# Fitting a two-helix minibinder to a bacterial cytoplasmic protein

The surface this binder covers is a mostly helical patch on a cytoplasmic protein from Pseudomonadota, or possibly one domain of that protein. Leucines, an isoleucine and prolines form a hydrophobic middle, with charged residues around the rim. The 75-residue binder lays two helices across it.

Target: MNPDILEKLVTMKMPFGKHAGRALADLPGNYLAWFAREGFPKSELGQLLELMHTLDHNGLRGLLAPIQKAHGMTSRLREND

Starting binder: QSPSTKKKIRILKVLKSVLKAIEAFIKVFERFIKEAEEEGEESEEEEELRRGLAKAKALKAYIERQIEKIKKELQ

Computed backbone of the complex, before any changes:
């Protein structure tokens, strides 16, 4: 698995639906479970939703929080200003 | 062939997928920690990353043990 895809969970926002505008990492587990039952979209968004569901279902969701906090700090360091 | 064997094979596929996700977490944690160290000062965010890394490594070891356990059951 490419580590960059985990970063997208914290940076990409849900583009539609009840939780539009929320980071994918913040989507509720019951919402992700609905996609798991009905089918994930066949897109990059769908792949990220499926990953997020897998993380949530297997108790790995908590690992995202430090990455979310550090992402803003790391981005400023990379910008050189 | 049996329903029990088919279930164990499905569980193995899930565990291997989870293991790959954990390995990706470890790489992300290590990258962010390295970048924070290049700033020269410890922060609460860096300490949280280090705790996350430790948790991810512990989870990796646990998942690896579960994979081995199921592989032995399939022999």
């Amino acid at each position: 698995m490419n580590p960059d895809i985990l970063e997208k969970l914290v940076t990409m926002k849900m583009p539609f639906g009840k939780h539009a505008g929320r980071a994918l990492a913040d989507l509720p587990g019951n919402y992700l479970a609905w996609f798991a039952r009905e089918g994930f979209p066949k897109s990059e968004l769908g792949q990220l939703l499926e990953l997020m569901h897998t993380l949530d279902h297997n108790g790995l969701r908590g690992l995202l929080a430090p990455i979310q906090k550090a992402h803003g700090m790391t981005s400023r360091l990379r910008e050189n200003d | 062939q049996s329903p029990s064997t088919k279930k164990k094979i499905r569980i193995l596929k899930v565990l291997k997928s989870v293991l790959k996700a954990i390995e990706a977490f470890i790489k992300v944690f290590e990258r962010f920690i390295k970048e924070a160290e290049e700033e020269g000062e410890e922060s609460e965010e860096e300490e949280e990353l280090r705790r996350g890394l430790a948790k991810a490594k512990a989870l990796k070891a646990y998942i690896e043990r579960q994979i081995e356990k199921i592989k032995k059951e399939l022999q």

All structures and binding outcomes here come from computer prediction, and none has been measured.

At the start, the binder's first helix sets Phe25, Val28, Phe29 and Phe32 against the target's Ile67 and its neighbors, while the second runs past target Leu63, Pro66 and Lys69. In each step, a script swaps binder residues in the best design so far, called the reference.

Step 1. Val14Ile + Lys20Arg + Phe29Ile + Ala56Ser ranks worse than the starting design and is dropped. The variant has no reliable pose, so only the old contacts can guide us. Three of these positions merely graze the target, whereas Phe29 rests on its Leu63, Pro66 and Ile67. Losing that broad ring is a plausible cause, though the swaps are not tested separately.

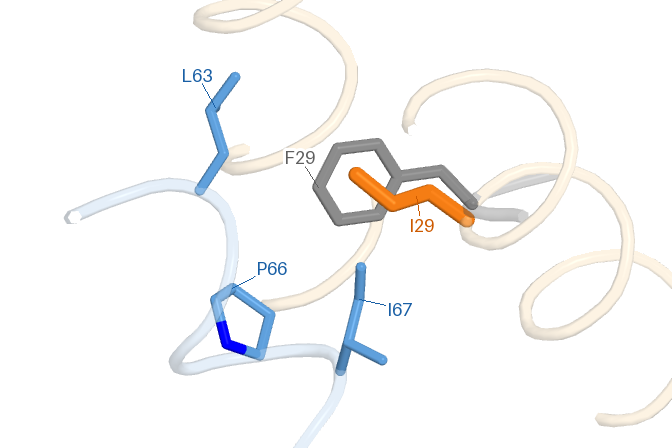
Phe29Ile overlaid on the earlier pose near target Leu63, Pro66 and Ile67, with the old side chain gray, the new one orange and target residues blue. Only one of the repeated predictions is pictured each time, with dashes for its possible hydrogen bonds; the description keeps to bonds found in a majority of the models.

Step 2. Lys27Arg + Glu39Arg + Glu48Asp + Ala56Gln is inferior by the score, and the starting design stays. Glu48 forms a salt bridge with target Lys69, which a shorter aspartate may struggle to reach. Lys27 and Glu39 also touch the target, at Pro3 and Leu77, and without a trustworthy new pose the cause remains open.

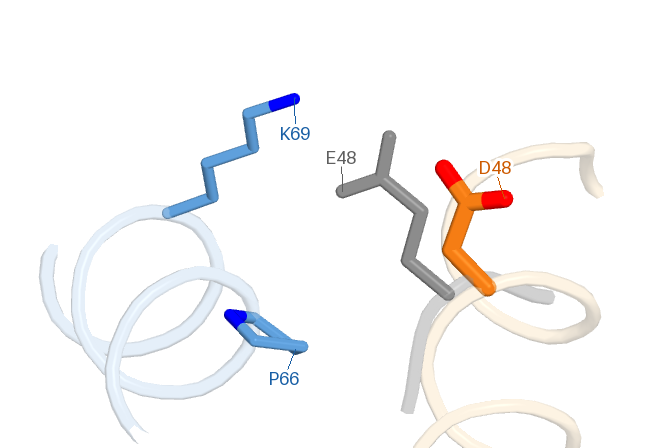
Glu48Asp overlaid on the earlier pose, beside target Pro66 and Lys69.

Step 3. Phe25Met is predicted to destabilize the complex and is set aside. Phe25 sits among the target's Leu6, Leu55, Leu63, Leu64 and Ile67, and this swap alone leaves the binding mode uncertain. Methionine is hydrophobic too, but a slim, flexible chain probably fills the pocket less well than a rigid ring.

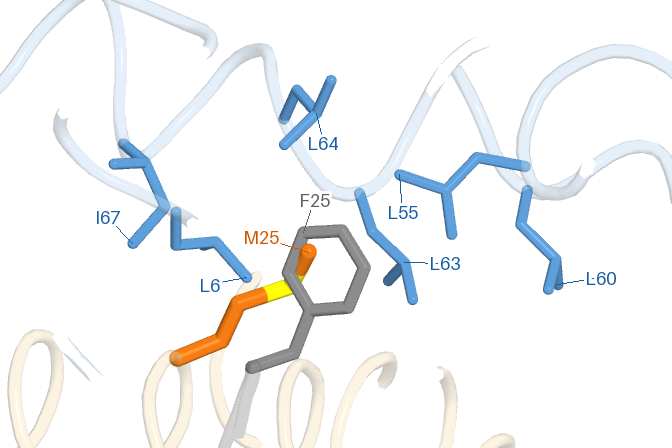
Phe25Met among target Leu6, Leu55, Leu60, Leu63, Leu64 and Ile67.

Step 4. Lys20Arg + Phe25Leu + Lys27Arg + Glu35Asp also ranks worse and is discarded, with no dependable pose. Three swaps keep their charge and lie at the margins of the interface. The fourth removes the ring from the leucine-lined pocket, making it the leading suspect after step 3.

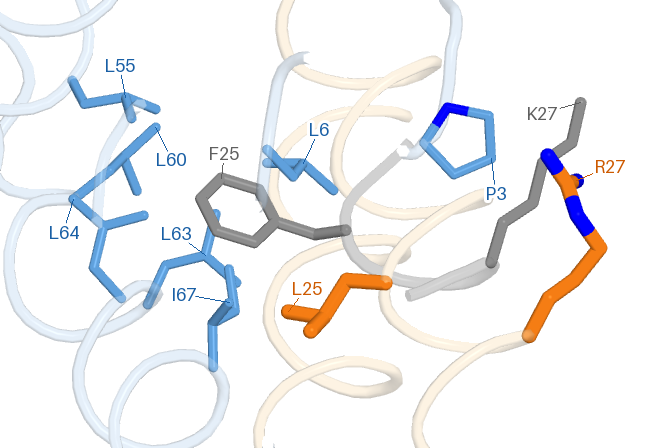
Phe25Leu and Lys27Arg with target Pro3, Leu6 and the nearby leucines and Ile67.

Step 5. Phe32Tyr is far superior by the score and becomes the reference. Phe32 lay against target Glu7, Ile67, Ala70 and Thr74. Tyrosine keeps all but the last of these and adds hydrogen bonds to Glu7 and His71. It seems well suited to this boundary, where a ring can cover hydrophobic surface while its hydroxyl reaches polar partners.

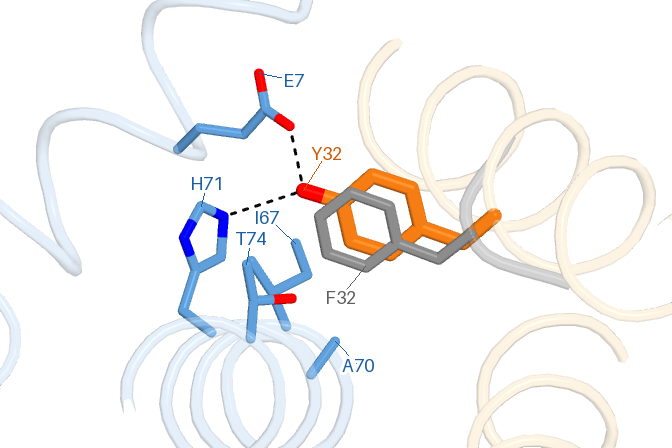
Phe32Tyr with target Glu7, Ile67, Ala70, His71 and Thr74.

Step 6. With Arg31Asp, the design ranks far worse, so arginine stays. Arg31 forms salt bridges with the target's Asp4 and Glu7, and the variant has no convincing pose. The swap puts a short acid beside two other acids, probably turning attraction into repulsion.

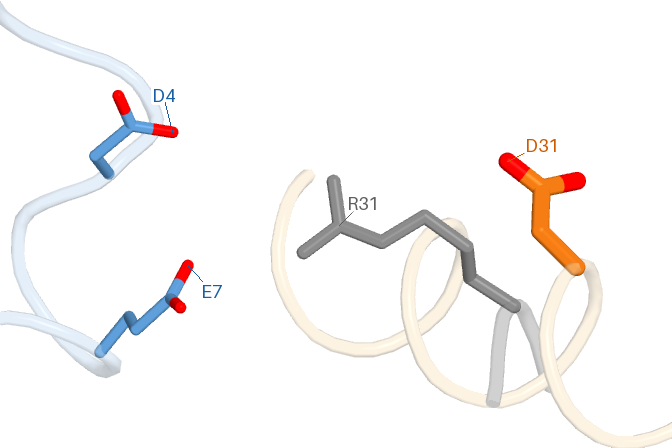
Arg31Asp next to target Asp4 and Glu7.

Step 7. Leu49Ser + Lys55Arg is predicted to stabilize the complex, and both swaps enter the reference. Serine only brushes target Pro66, where leucine packed, and arginine lies on target Leu63 as lysine did. Nearby, the salt bridge to target Lys69 passes from binder Glu48 to Glu44, and Glu48 gains contact with target Ala65. The second helix may be settling differently, but neither swap can be credited alone.

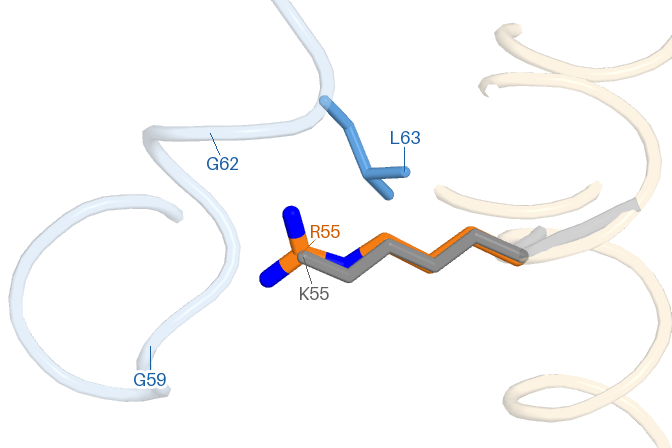
Lys55Arg beside target Gly59, Gly62 and Leu63.

Step 8. Ala24Val + Glu45Lys + Ser49Asn + Leu59Phe is far inferior by the score and goes no further. No reliable pose emerges. Ala24, against target Met1 and Leu6, and Leu59, against target Leu63, both grow bulkier, while position 45 brings a positive charge up to target Lys69. Crowding or repulsion could be responsible.

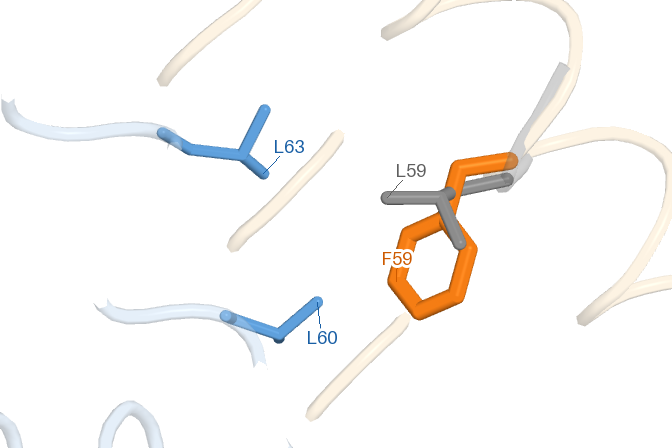
Leu59Phe overlaid on the earlier pose, near target Leu60 and Leu63.

Step 9. Val18Tyr + Glu48Arg ranks far worse, leaving the reference unchanged. Val18 touches target Asn58, and Glu48 lies on target Ala65 and Pro66. Tyrosine may be too large for its spot, or arginine unwelcome near target Lys69, but the predicted pose is too uncertain to tell.

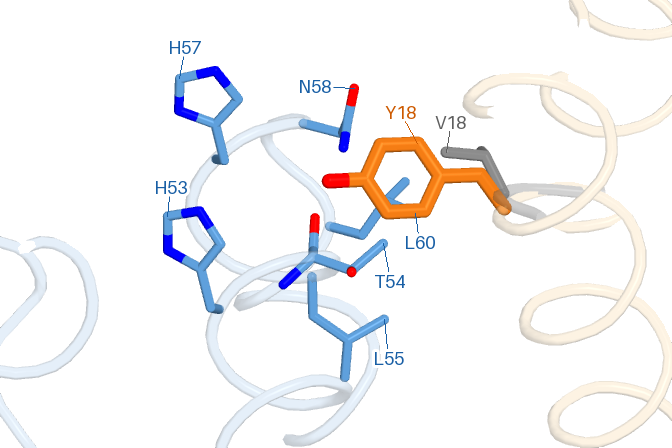
Val18Tyr overlaid on the earlier pose, with target His53, Thr54, Leu55, His57, Asn58 and Leu60.

Step 10. Glu45Arg + Glu48Arg is predicted to destabilize the complex greatly and is rejected. The two glutamates lie along the target's Ala65, Pro66 and Lys69, and the variant cannot be placed with confidence. As in steps 8 and 9, positive charge arrives near that lysine, which suggests repulsion.

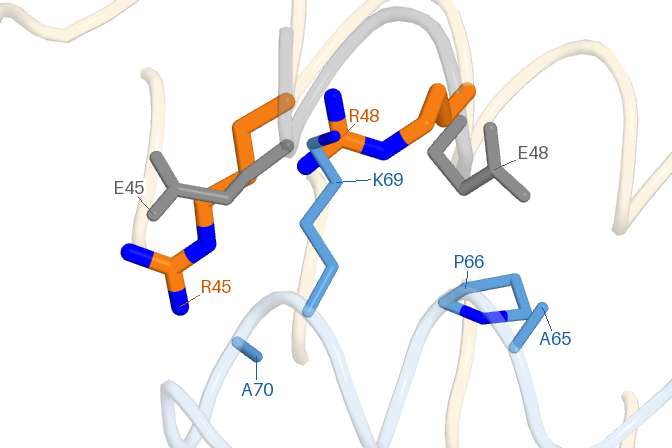
Glu45Arg and Glu48Arg overlaid on the earlier pose, facing target Ala65, Pro66, Lys69 and Ala70.

Step 11. Phe25Met + Tyr32Met is far inferior by the score, and neither swap is kept. The variant gives up both the ring in the leucine pocket and the hydroxyl bonded to target Glu7, and has no settled pose. Steps 3 and 5 suggest that both losses matter.

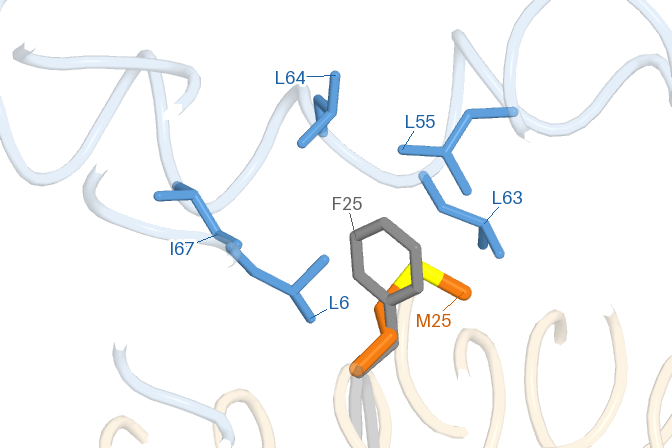
Phe25Met overlaid on the earlier pose, among target Leu6, Leu55, Leu63, Leu64 and Ile67.

Step 12. For Ala21Thr + Phe29His the ranking is far worse, and the reference holds. Ala21 touches target Met1, while Phe29 covers target Leu63 and Pro66. Both swaps bring polar groups onto hydrophobic surface, where shedding water is likely costly, though there is no credible pose to check this against.

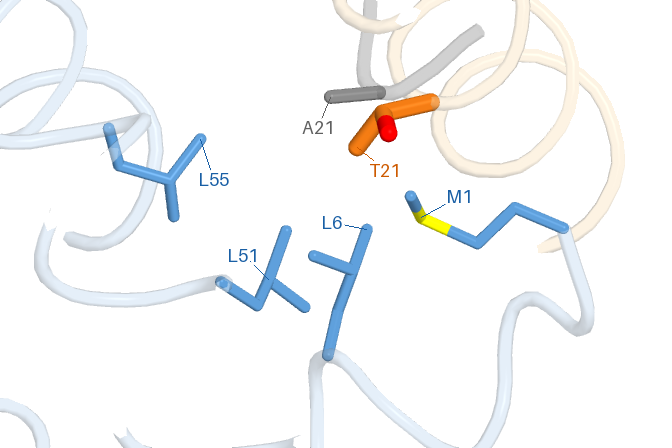
Ala21Thr overlaid on the earlier pose, near target Met1, Leu6, Leu51 and Leu55.

Step 13. Ala24Leu + Phe29Leu + Glu45Leu + Leu59Phe ranks far worse and is dropped. Leu24 keeps alanine's partners, and Leu45 spreads from target Lys69 onto Pro66 and Ala70. But Leu29 no longer reaches target Leu63, Phe59 leaves that residue for target Leu60, and binder Ala21 loses target Met1. Thinner coverage of Leu63 may outweigh the added packing.

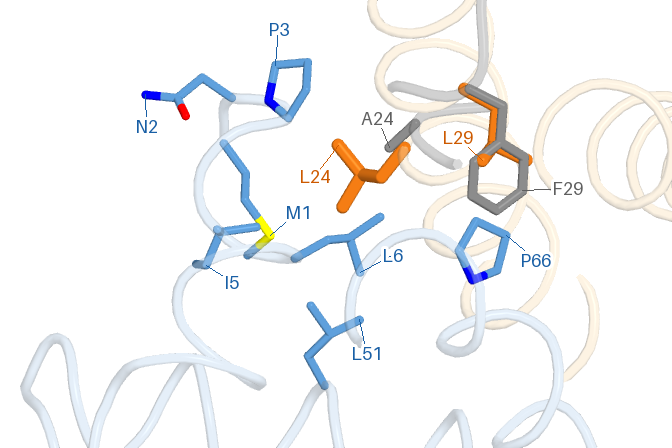
Ala24Leu and Phe29Leu with target residues including Met1, Pro3, Leu6 and Pro66.

Step 14. Lys20Tyr + Ala24Val + Glu45Leu + Glu48Phe is inferior by the score and is not adopted. Tyr20 finds no steady partner, Val24 adds target Pro3 as binder Lys27 loses it, Leu45 again gains target Pro66 and Ala70, and Phe48 keeps glutamate's contacts. These changes offer no clear explanation for the decline.

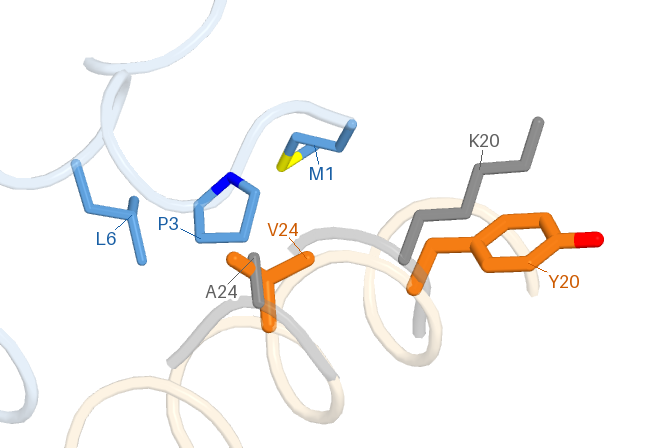
Ala24Val and Lys20Tyr near target Met1, Pro3 and Leu6.

Step 15. Glu45Val + Gly52Ser + Ile63Thr + Glu68Val ranks better, and all four swaps carry forward. Val45 touches target Ala70 as well as Lys69, and Ser52 packs against target Pro66, which glycine only skimmed. Binder positions 63 and 68 make no lasting target contact before or after. Binder Ile22, Tyr32 and Ala56 gain target Leu60, Pro66 and Leu63 respectively, while binder Leu59 loses Leu63. The overall fit may be snugger, but no single swap is isolated.

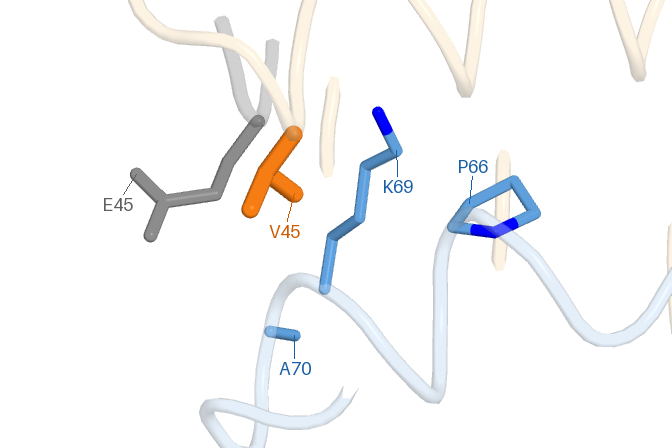
Glu45Val beside target Pro66, Lys69 and Ala70.

Step 16. Glu48Ala ranks about the same, so the reference keeps its glutamate. Alanine still touches target Pro66 and Lys69, losing only Ala65. With binder Glu44 supplying the salt bridge, the acid at position 48 appears dispensable.

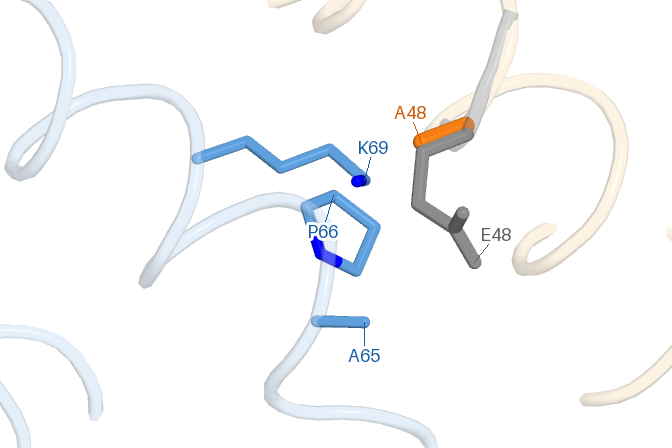
Glu48Ala with target Ala65, Pro66 and Lys69.

Step 17. Ala21Ile + Glu48Ala leaves predicted stability essentially unchanged and is not taken up. Ala48 behaves as before. Ile21 reaches past target Met1 to Leu51 and Leu55, but binder Ala24 loses target Leu6. There seems to be room for a larger hydrophobic residue, with the gain perhaps offset nearby.

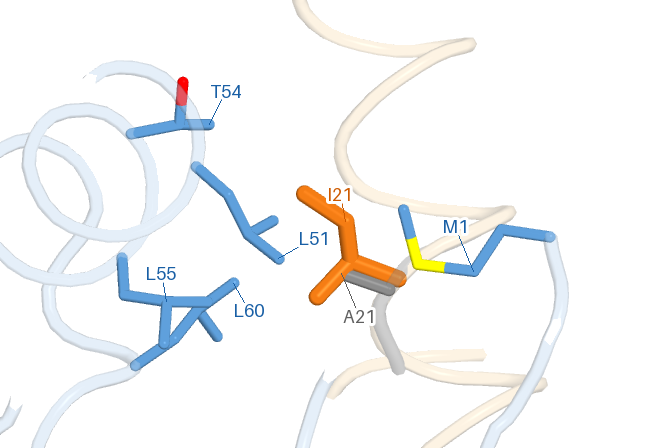
Ala21Ile with target Met1, Leu51, Thr54, Leu55 and Leu60.

Step 18. Val14Asn + Lys20Tyr + Phe25Ile + Ala56Tyr is predicted to destabilize the complex severely and is discarded. Asn14 hydrogen-bonds to target Asn58, Tyr20 rests on target Met1, and Tyr56 adds target Pro66 and a hydrogen bond to the Leu63 backbone. However, Ile25 keeps only Leu6 and Leu63 of the pocket, and binder Ala21, Ile22 and Phe29 lose target Met1, Leu60 and Leu63 respectively. New contacts around the edge apparently cannot make up for a poorly filled center.

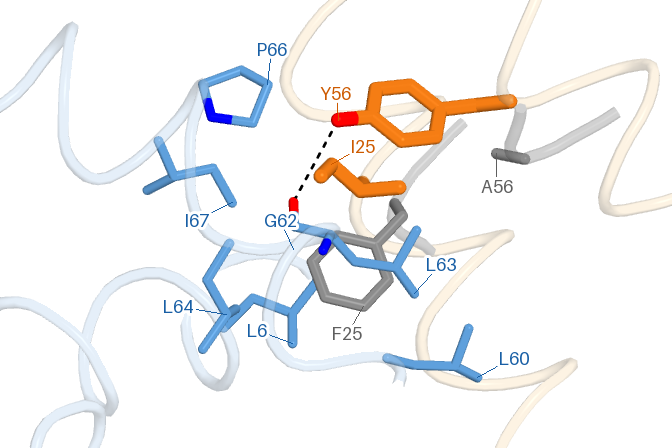
Phe25Ile and Ala56Tyr with target residues including Leu6, Leu63, Leu64, Pro66 and Ile67.

Step 19. Glu42Asn is about level by the score, and the reference stands. Position 42 lies in the loop between the binder's helices, where neither side chain makes steady contact with the target.

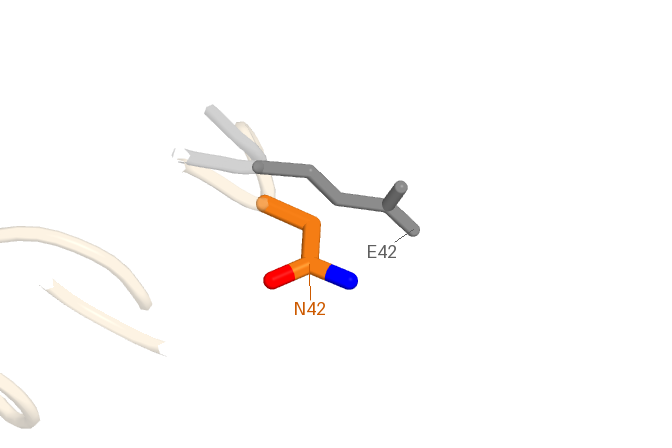
Glu42Asn, with no target residue close enough to draw.

The best design overall is the reference from step 15, carrying Phe32Tyr + Glu45Val + Leu49Ser + Gly52Ser + Lys55Arg + Ile63Thr + Glu68Val. It ranks far better than the start and has a confidently predicted interface.

Final binder: QSPSTKKKIRILKVLKSVLKAIEAFIKVFERYIKEAEEEGEESEVEEESRRSLARAKALKAYTERQIVKIKKELQ

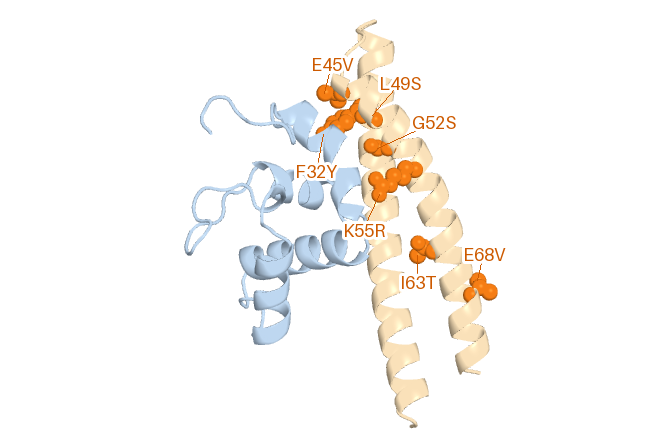
The final complex, with the target pale blue, the binder pale orange and side chains that differ from the start as orange spheres.

So what does this target want? The predictions favor an aromatic core on the binder's first helix. Phe25 fills the pocket of target Leu6, Leu55, Leu63, Leu64 and Ile67, and Phe29 covers target Leu63 and Pro66. Every variant replacing either ranks worse, although only position 25 is changed alone. Binder Val18, Ala21, Ile22, Ala24 and Val28 supply the surrounding hydrophobic packing. Toward target Glu7, the predictions favor a hydrogen-bonding tyrosine at binder position 32 and a positively charged arginine at 31.

On the second helix the evidence comes mostly from combined swaps. It favors compact side chains at binder positions 45, 49, 52 and 56, an acid at 44 to pair with target Lys69, and Arg55, which in the final model lies on target Leu63 and hydrogen-bonds to the backbone of target Gly59. Position 48 tolerates alanine, and loop position 42 tolerates asparagine.

The predictions argue against an acid facing target Asp4 and Glu7, added positive charge near target Lys69, and giving up the central rings for extra contacts at the rim.